A binder for this site on a bacterial DUF433 domain-containing protein faces mixed chemistry: leucines and aromatic rings lie among charged side chains, spread over helices and loops. It must cover the greasy patches without leaving buried charges unpaired.

The target sequence: MNLHDYFEFINDTQIRIKGHRIYIDDVLEEYLRYKSPEELLYRFRTLNLEKIHAVILYYEANREEVEAYLLRVRQYREEAYQKWLATEGSSPRIVELRQRLKKYRQKLIAEGKRLLEPLEPL

The starting minibinder, 92 residues long: MSEERRERLRRARESLRRFVEYARRNIFRPRGSPEYEEFAEATLRGFKERVRAVAAVLGIEMDEEEFKVFLSENYPELLSLLDFVERKRRER

Modelled complex:
Amino acid sequence: MNLHDYFEFINDTQIRIKGHRIYIDDVLEEYLRYKSPEELLYRFRTLNLEKIHAVILYYEANREEVEAYLLRVRQYREEAYQKWLATEGSSPRIVELRQRLKKYRQKLIAEGKRLLEPLEPL
Amino acid sequence: MSEERRERLRRARESLRRFVEYARRNIFRPRGSPEYEEFAEATLRGFKERVRAVAAVLGIEMDEEEFKVFLSENYPELLSLLDFVERKRRER
Repeated sequence: MNLHDYFEFINDTQIRIKGHRIYIDDVLEEYLRYKSPEELLYRFRTLNLEKIHAVILYYEANREEVEAYLLRVRQYREEAYQKWLATEGSSPRIVELRQRLKKYRQKLIAEGKRLLEPLEPL
Repeated sequence: MSEERRERLRRARESLRRFVEYARRNIFRPRGSPEYEEFAEATLRGFKERVRAVAAVLGIEMDEEEFKVFLSENYPELLSLLDFVERKRRER
């Protein structure tokens, strides 16, 4: 069996594991944060160790190509976020929701409520 | 706070940050399927669990509205998941 037979190469930002709604970037982001194959299996319960190892092997055997793919996926998602800001993020529904929540936050602060602070970048 | 509590906080924050990265990678997938609805609900549940874990270490109590405030201030694009799930629930 060829290693490519484990995957669907849909386009340059979508490489999906055959028979699943899981993309190789989903698995690789966890792998690159030092998750073991067993931890990956726990996270991706519809996969098996064979498919997880196939994703890892594909990455390790094709590092430059796969790292370029991961960068394209990241860029695509940043572009999608900017489009969200220009469309859904600017919709009256979302704008009104965000304004209501901001006003509620200000009320909580004025009442002395201790709020969870934003996460800092790593 | 104690060194043990500080380490618990670091781990909880890291878990939340990694989960947010996962959610961000996946929220712009096509939305016309039951698979997306299941994804959206599971993602909000997982996000809330991780936010509550951080809050618990810090002794901060959060209700549903305060969770939405946190989401809106820190991860506004994830409000699309919340809006999607709430709209689908009204359709039932």

All structures and binding outcomes here are computational estimates, not measurements. Each step mutates the reference, the best binder so far, and only improvements are carried forward.

Binder Val51 grazes target Leu116, and Arg87 lies against the like-charged target Arg93. Does Val51Ile + Arg87His make a better binder? No, predicted binding is about equal. Ile51 still only grazes the leucine, and His87 hardly reaches the arginine, so lost packing may offset any relief from repulsion.

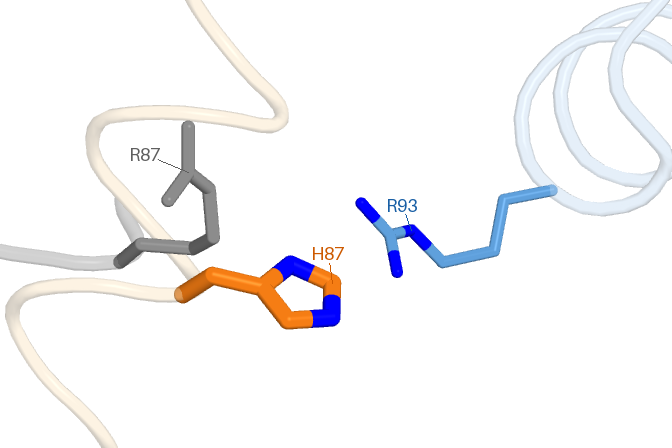
Arg87His beside target Arg93, with the old side chain gray, the new one orange and the target blue. Dashes in these pictures mark polar contacts in a single prediction; a bond that most other predictions lack is treated as absent in the text.

Binder Asn26 brushes target Asp26, Leu58 makes a backbone hydrogen bond to target Arg114, and Ser80 hydrogen-bonds to target Trp84 and Glu88. Is Asn26Glu + Leu58Gln + Ser80Tyr tolerated? Yes, with predicted affinity essentially unchanged. Glu26 faces a like charge and Gln58 keeps the backbone bond. Tyr80 rests on the tryptophan, perhaps compensating for serine's lost bonds.

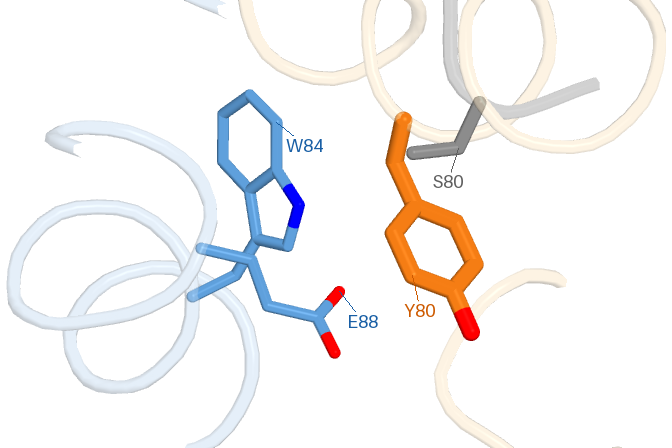
Ser80Tyr with target Trp84 and Glu88.

Binder Phe28 covers target Ala80 and Trp84, Gly59 has no steady partner, and Ser80 bonds as before. Would Phe28Tyr + Gly59Asp + Ser80Glu bind less well? No, about as well in the model. Tyr28 adds target Tyr81, and Asp59 skims target Arg114. Glu80 meets target Trp84 and Ile94 but nears the negative Glu88, so gains and costs may cancel.

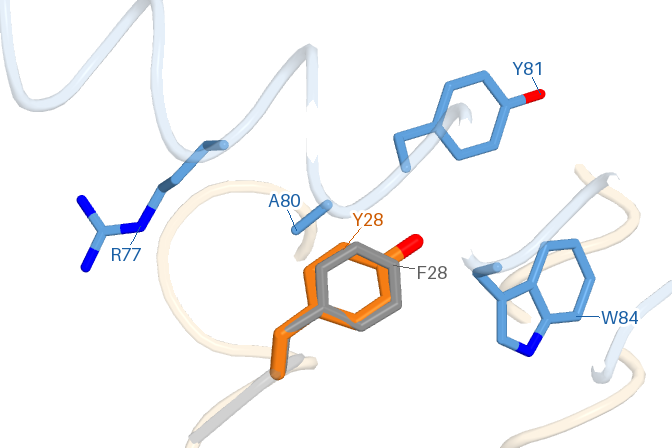
Phe28Tyr with target Arg77, Ala80, Tyr81 and Trp84.

Binder Arg25 presses against target Arg77, while Arg29 grazes target Arg21 and Tyr23. Should Arg25Glu + Arg29Met count as a downgrade? No, it is predicted to be a lateral move. Met29 makes no lasting contact. Glu25 pairs with target Arg77 but approaches target Asp25 and Asp26, apparently trading one repulsion for another.

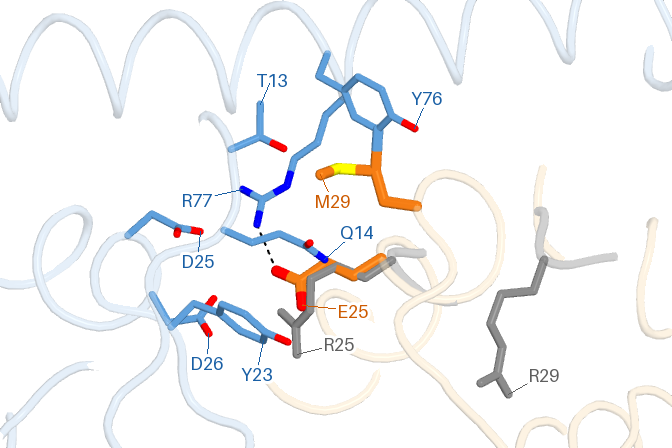
Arg25Glu + Arg29Met near target Tyr23, Asp25, Asp26 and Arg77, with the old binder overlaid on the new pose.

Binder Glu61 makes a backbone hydrogen bond to target Lys113, Glu73 touches target Arg105, and Glu77 rests on target Tyr81 and Trp84. Is Glu61Asp + Glu73Ala + Glu77Asp an improvement? No, computed binding is about level. Asp61 keeps the bond, while Ala73 nearly loses contact. Asp77 exchanges the tryptophan for a salt bridge to target Arg77, possibly balancing the reduced packing.

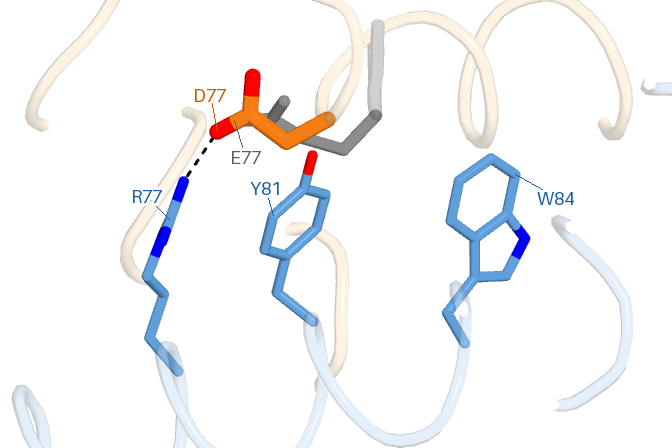
Glu77Asp with target Arg77, Tyr81 and Trp84.

Binder Asn26 only just reaches target Asp26. Is Asn26Gln tolerated without loss of affinity? Yes, predicted affinity holds steady. The longer amide hydrogen-bonds to the aspartate, but may merely replace bonds to water.

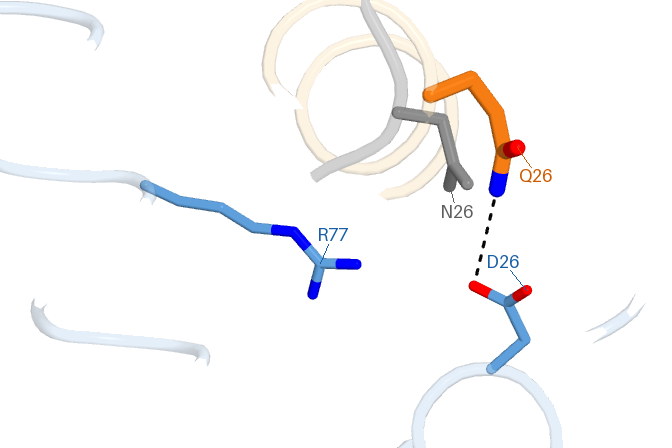
Asn26Gln with target Asp26 and Arg77.

Binder Glu21 forms a salt bridge with target Arg33, and Lys68 lies on target Leu101 near the positive Arg100. Would Glu21Asp + Lys68Leu weaken binding? No, it is predicted to bind better and becomes the reference. Asp21 pairs with target Arg77, despite nearing target Asp26. Leu68 keeps the leucine contact without lysine's repulsion. Either change could be responsible.

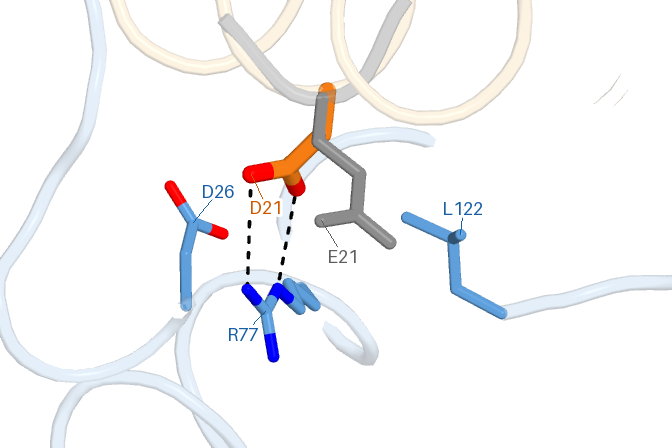
Glu21Asp with target Asp26, Arg77 and Leu122, the old binder overlaid on the new pose.

Binder Pro30, at the end of the first helix, has no steady target contact. Should Pro30Leu be considered a downgrade? No, it is a predicted upgrade and is kept. Leu30 settles against target Arg21 and Tyr23. Covering the ring and the arginine's hydrocarbon stem probably helps, though removing proline may also relax the backbone.

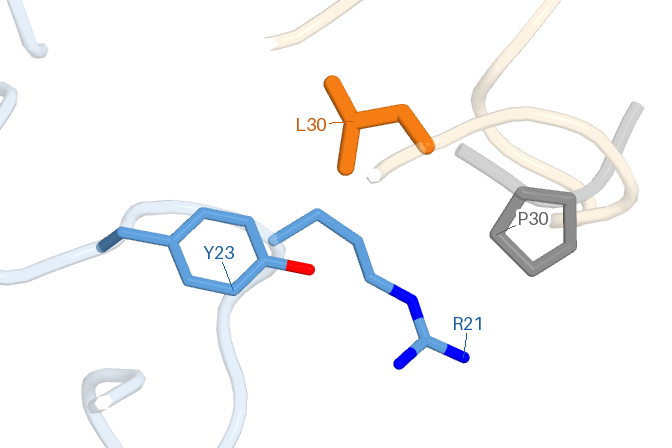
Pro30Leu with target Arg21 and Tyr23, the old binder overlaid on the new pose.

Binder Phe70, in the third helix, sits against target Leu116. Suppose Phe70Tyr is claimed to bind better: do the predictions agree? No, they put it about equal. Tyr70 keeps that contact and adds target Pro118, suggesting that either ring serves.

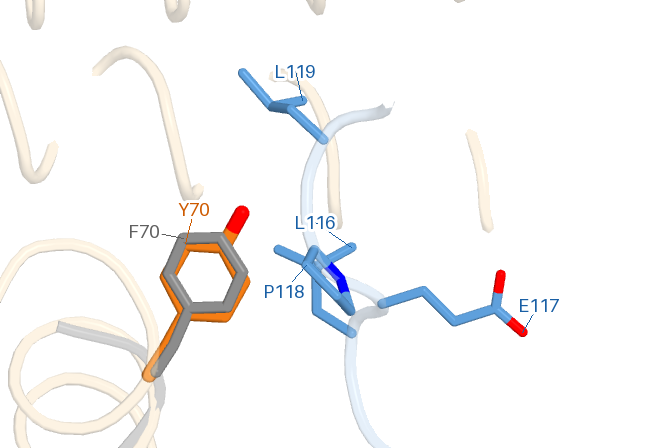
Phe70Tyr with target Leu116 through Leu119.

Binder Leu58 has its backbone bond to target Arg114, while Phe70 and Asn74 touch target Leu116 and Pro118, respectively. Is Leu58Ile + Phe70Val + Asn74Met tolerated? No, predicted affinity falls. Ile58 and Met74 keep their partners, but Val70 scarcely reaches the leucine. Losing the ring is a plausible cause, though it is not tested alone.

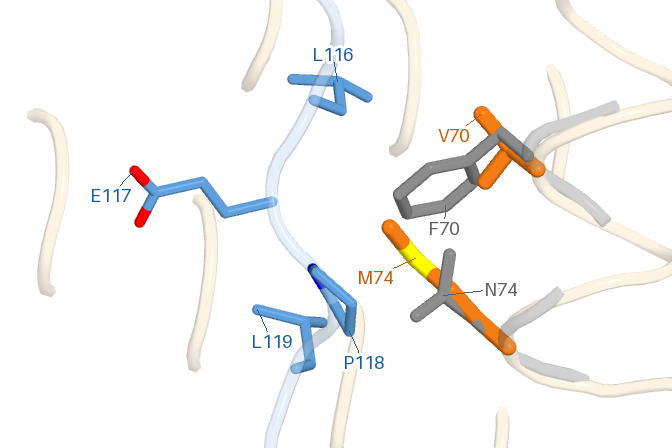
Phe70Val + Asn74Met with target Leu116 through Leu119.

Binder Asp63, in a loop, brushes target Tyr104, and Phe70 covers target Leu116. Would Asp63Glu + Phe70Tyr bind less well? No, it is expected to bind about as well. Tyr70 preserves the packing, and Glu63 gives up a contact that probably contributes little.

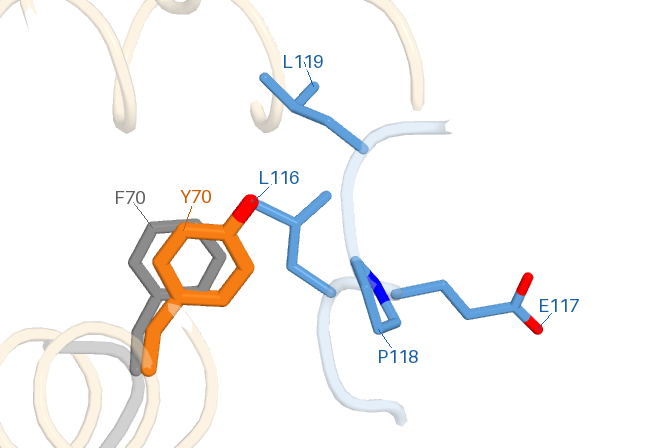
Phe70Tyr beside target Leu116, Glu117, Pro118 and Leu119.

Binder Tyr22 touches target Asp26, Ile60 lies against target Arg114 and Leu116, and Glu77 meets target Tyr81 and Trp84. Is Tyr22Asn + Ile60Phe + Glu77Phe a downgrade? Yes, a large one by prediction. Asn22 hydrogen-bonds to target Tyr23, Phe60 keeps both partners, and Phe77 retains only the tryptophan. These contacts do not readily explain so large a loss, and no single mutation can be blamed.

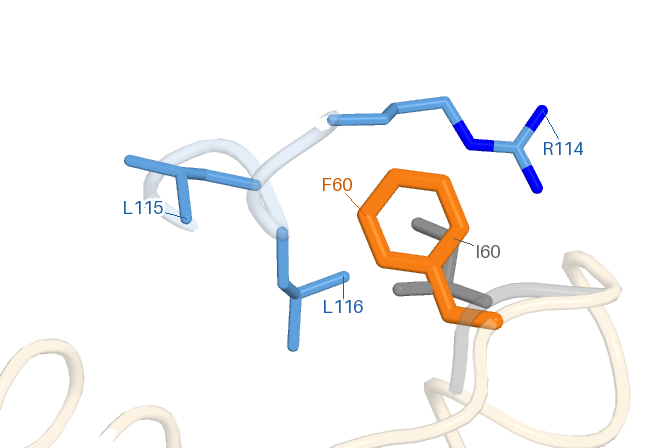
Ile60Phe with target Arg114, Leu115 and Leu116, the old binder overlaid on the new pose.

Binder Arg13 rests on target Leu119 and Arg24 on target Arg77, while Asp63 grazes target Tyr104. Does Arg13Glu + Arg24Gly + Asp63Glu make a better binder? Yes, predicted binding improves, and all three join the reference. Glu13 keeps the leucine contact, Gly24 skims target Arg77 and Ala80, and Glu63 has no steady partner. Binder Glu77 gains a salt bridge to target Arg77. Shedding positive charge may suit this arginine-rich surface, although neither arginine mutation is isolated.

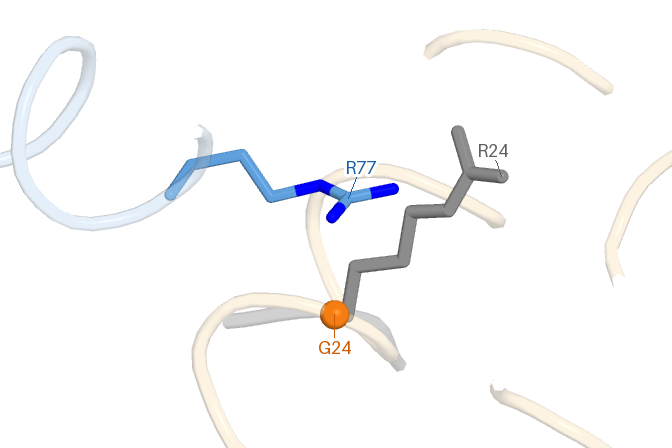
Arg24Gly beside target Arg77.

Binder Glu14 pairs with target Arg33, Arg17 touches target Leu119 and bonds to the target Glu120 backbone, and Glu65 lies on target Tyr104. Is Glu14Leu + Arg17Lys + Glu65Thr tolerated? Yes, modelled affinity stays about the same. Leu14 trades its salt bridge for target Leu122, Lys17 adds target Pro121 and Leu122, and Thr65 keeps the tyrosine. New packing may make up for lost charge pairing.

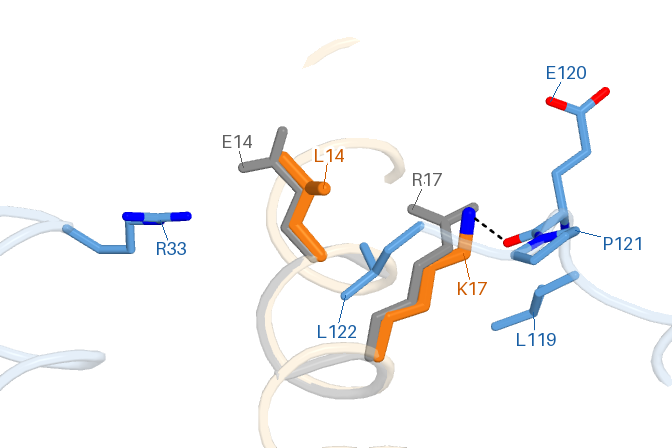
Glu14Leu + Arg17Lys with target Arg33 and Leu119 through Leu122.

Binder Asp21 pairs with target Arg77, and Pro76, in the fourth helix, fits against target Trp84 and Arg98. Would Asp21Glu + Pro76Trp bind less well? Yes, according to the prediction. Glu21 touches its arginine without the salt bridge, and Trp76 covers target Ala80, Tyr81 and Trp84. Binder Glu65 and Leu68 lose their packing, so the bulky ring may displace the third helix, though the lost bridge could also matter.

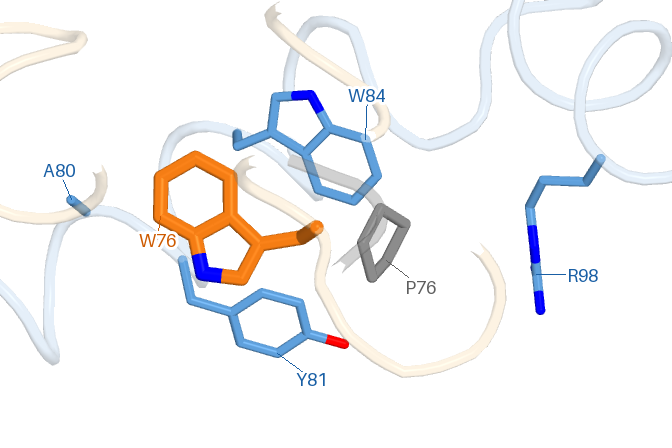
Pro76Trp with target Ala80, Tyr81, Trp84 and Arg98.

Binder Glu65 leans on target Tyr104. Should Glu65Ser count as a downgrade? No, the computed result is a sideways move. Ser65 keeps the contact and adds a hydrogen bond to the tyrosine, suggesting that charge is dispensable here.

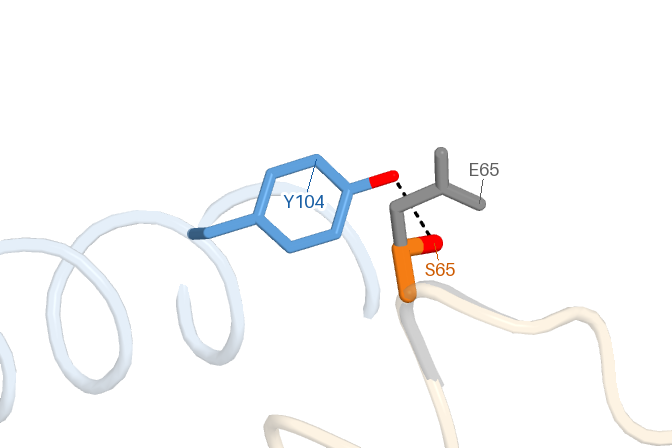
Glu65Ser beside target Tyr104.

The best design carries Arg13Glu + Glu21Asp + Arg24Gly + Pro30Leu + Asp63Glu + Lys68Leu. It is predicted to bind far better than the start, and its interface is modelled with confidence.

Its sequence: MSEERRERLRRAEESLRRFVDYAGRNIFRLRGSPEYEEFAEATLRGFKERVRAVAAVLGIEMEEEEFLVFLSENYPELLSLLDFVERKRRER

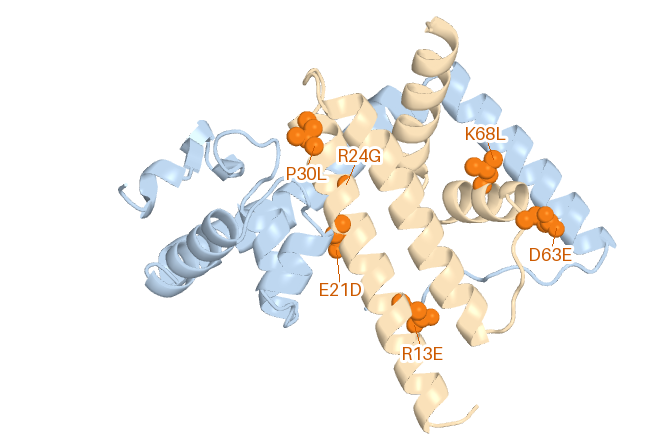
The final complex, with the target pale blue, the binder pale orange and the mutated side chains as orange spheres.

The predictions favor nonpolar contacts spread across the site: binder Leu30 on target Arg21 and Tyr23, Leu68 on target Leu101, an aromatic ring at binder position 28 on target Trp84, and another at 70 joining Ile60 around target Leu116. Only Leu30 is shown to improve predicted binding on its own. Near target Arg77, they favor acidic binder residues, Asp21 and Glu77, with a small, uncharged residue at 24. Binder positions 26, 65 and 80 accept several side chains, and extra hydrogen bonds at the first two bring no clear gain.

The changes to avoid, each seen only in combination, are shrinking the binder's rings at 22 and 70, lengthening Asp21, and placing bulky aromatics at 60, 76 or 77.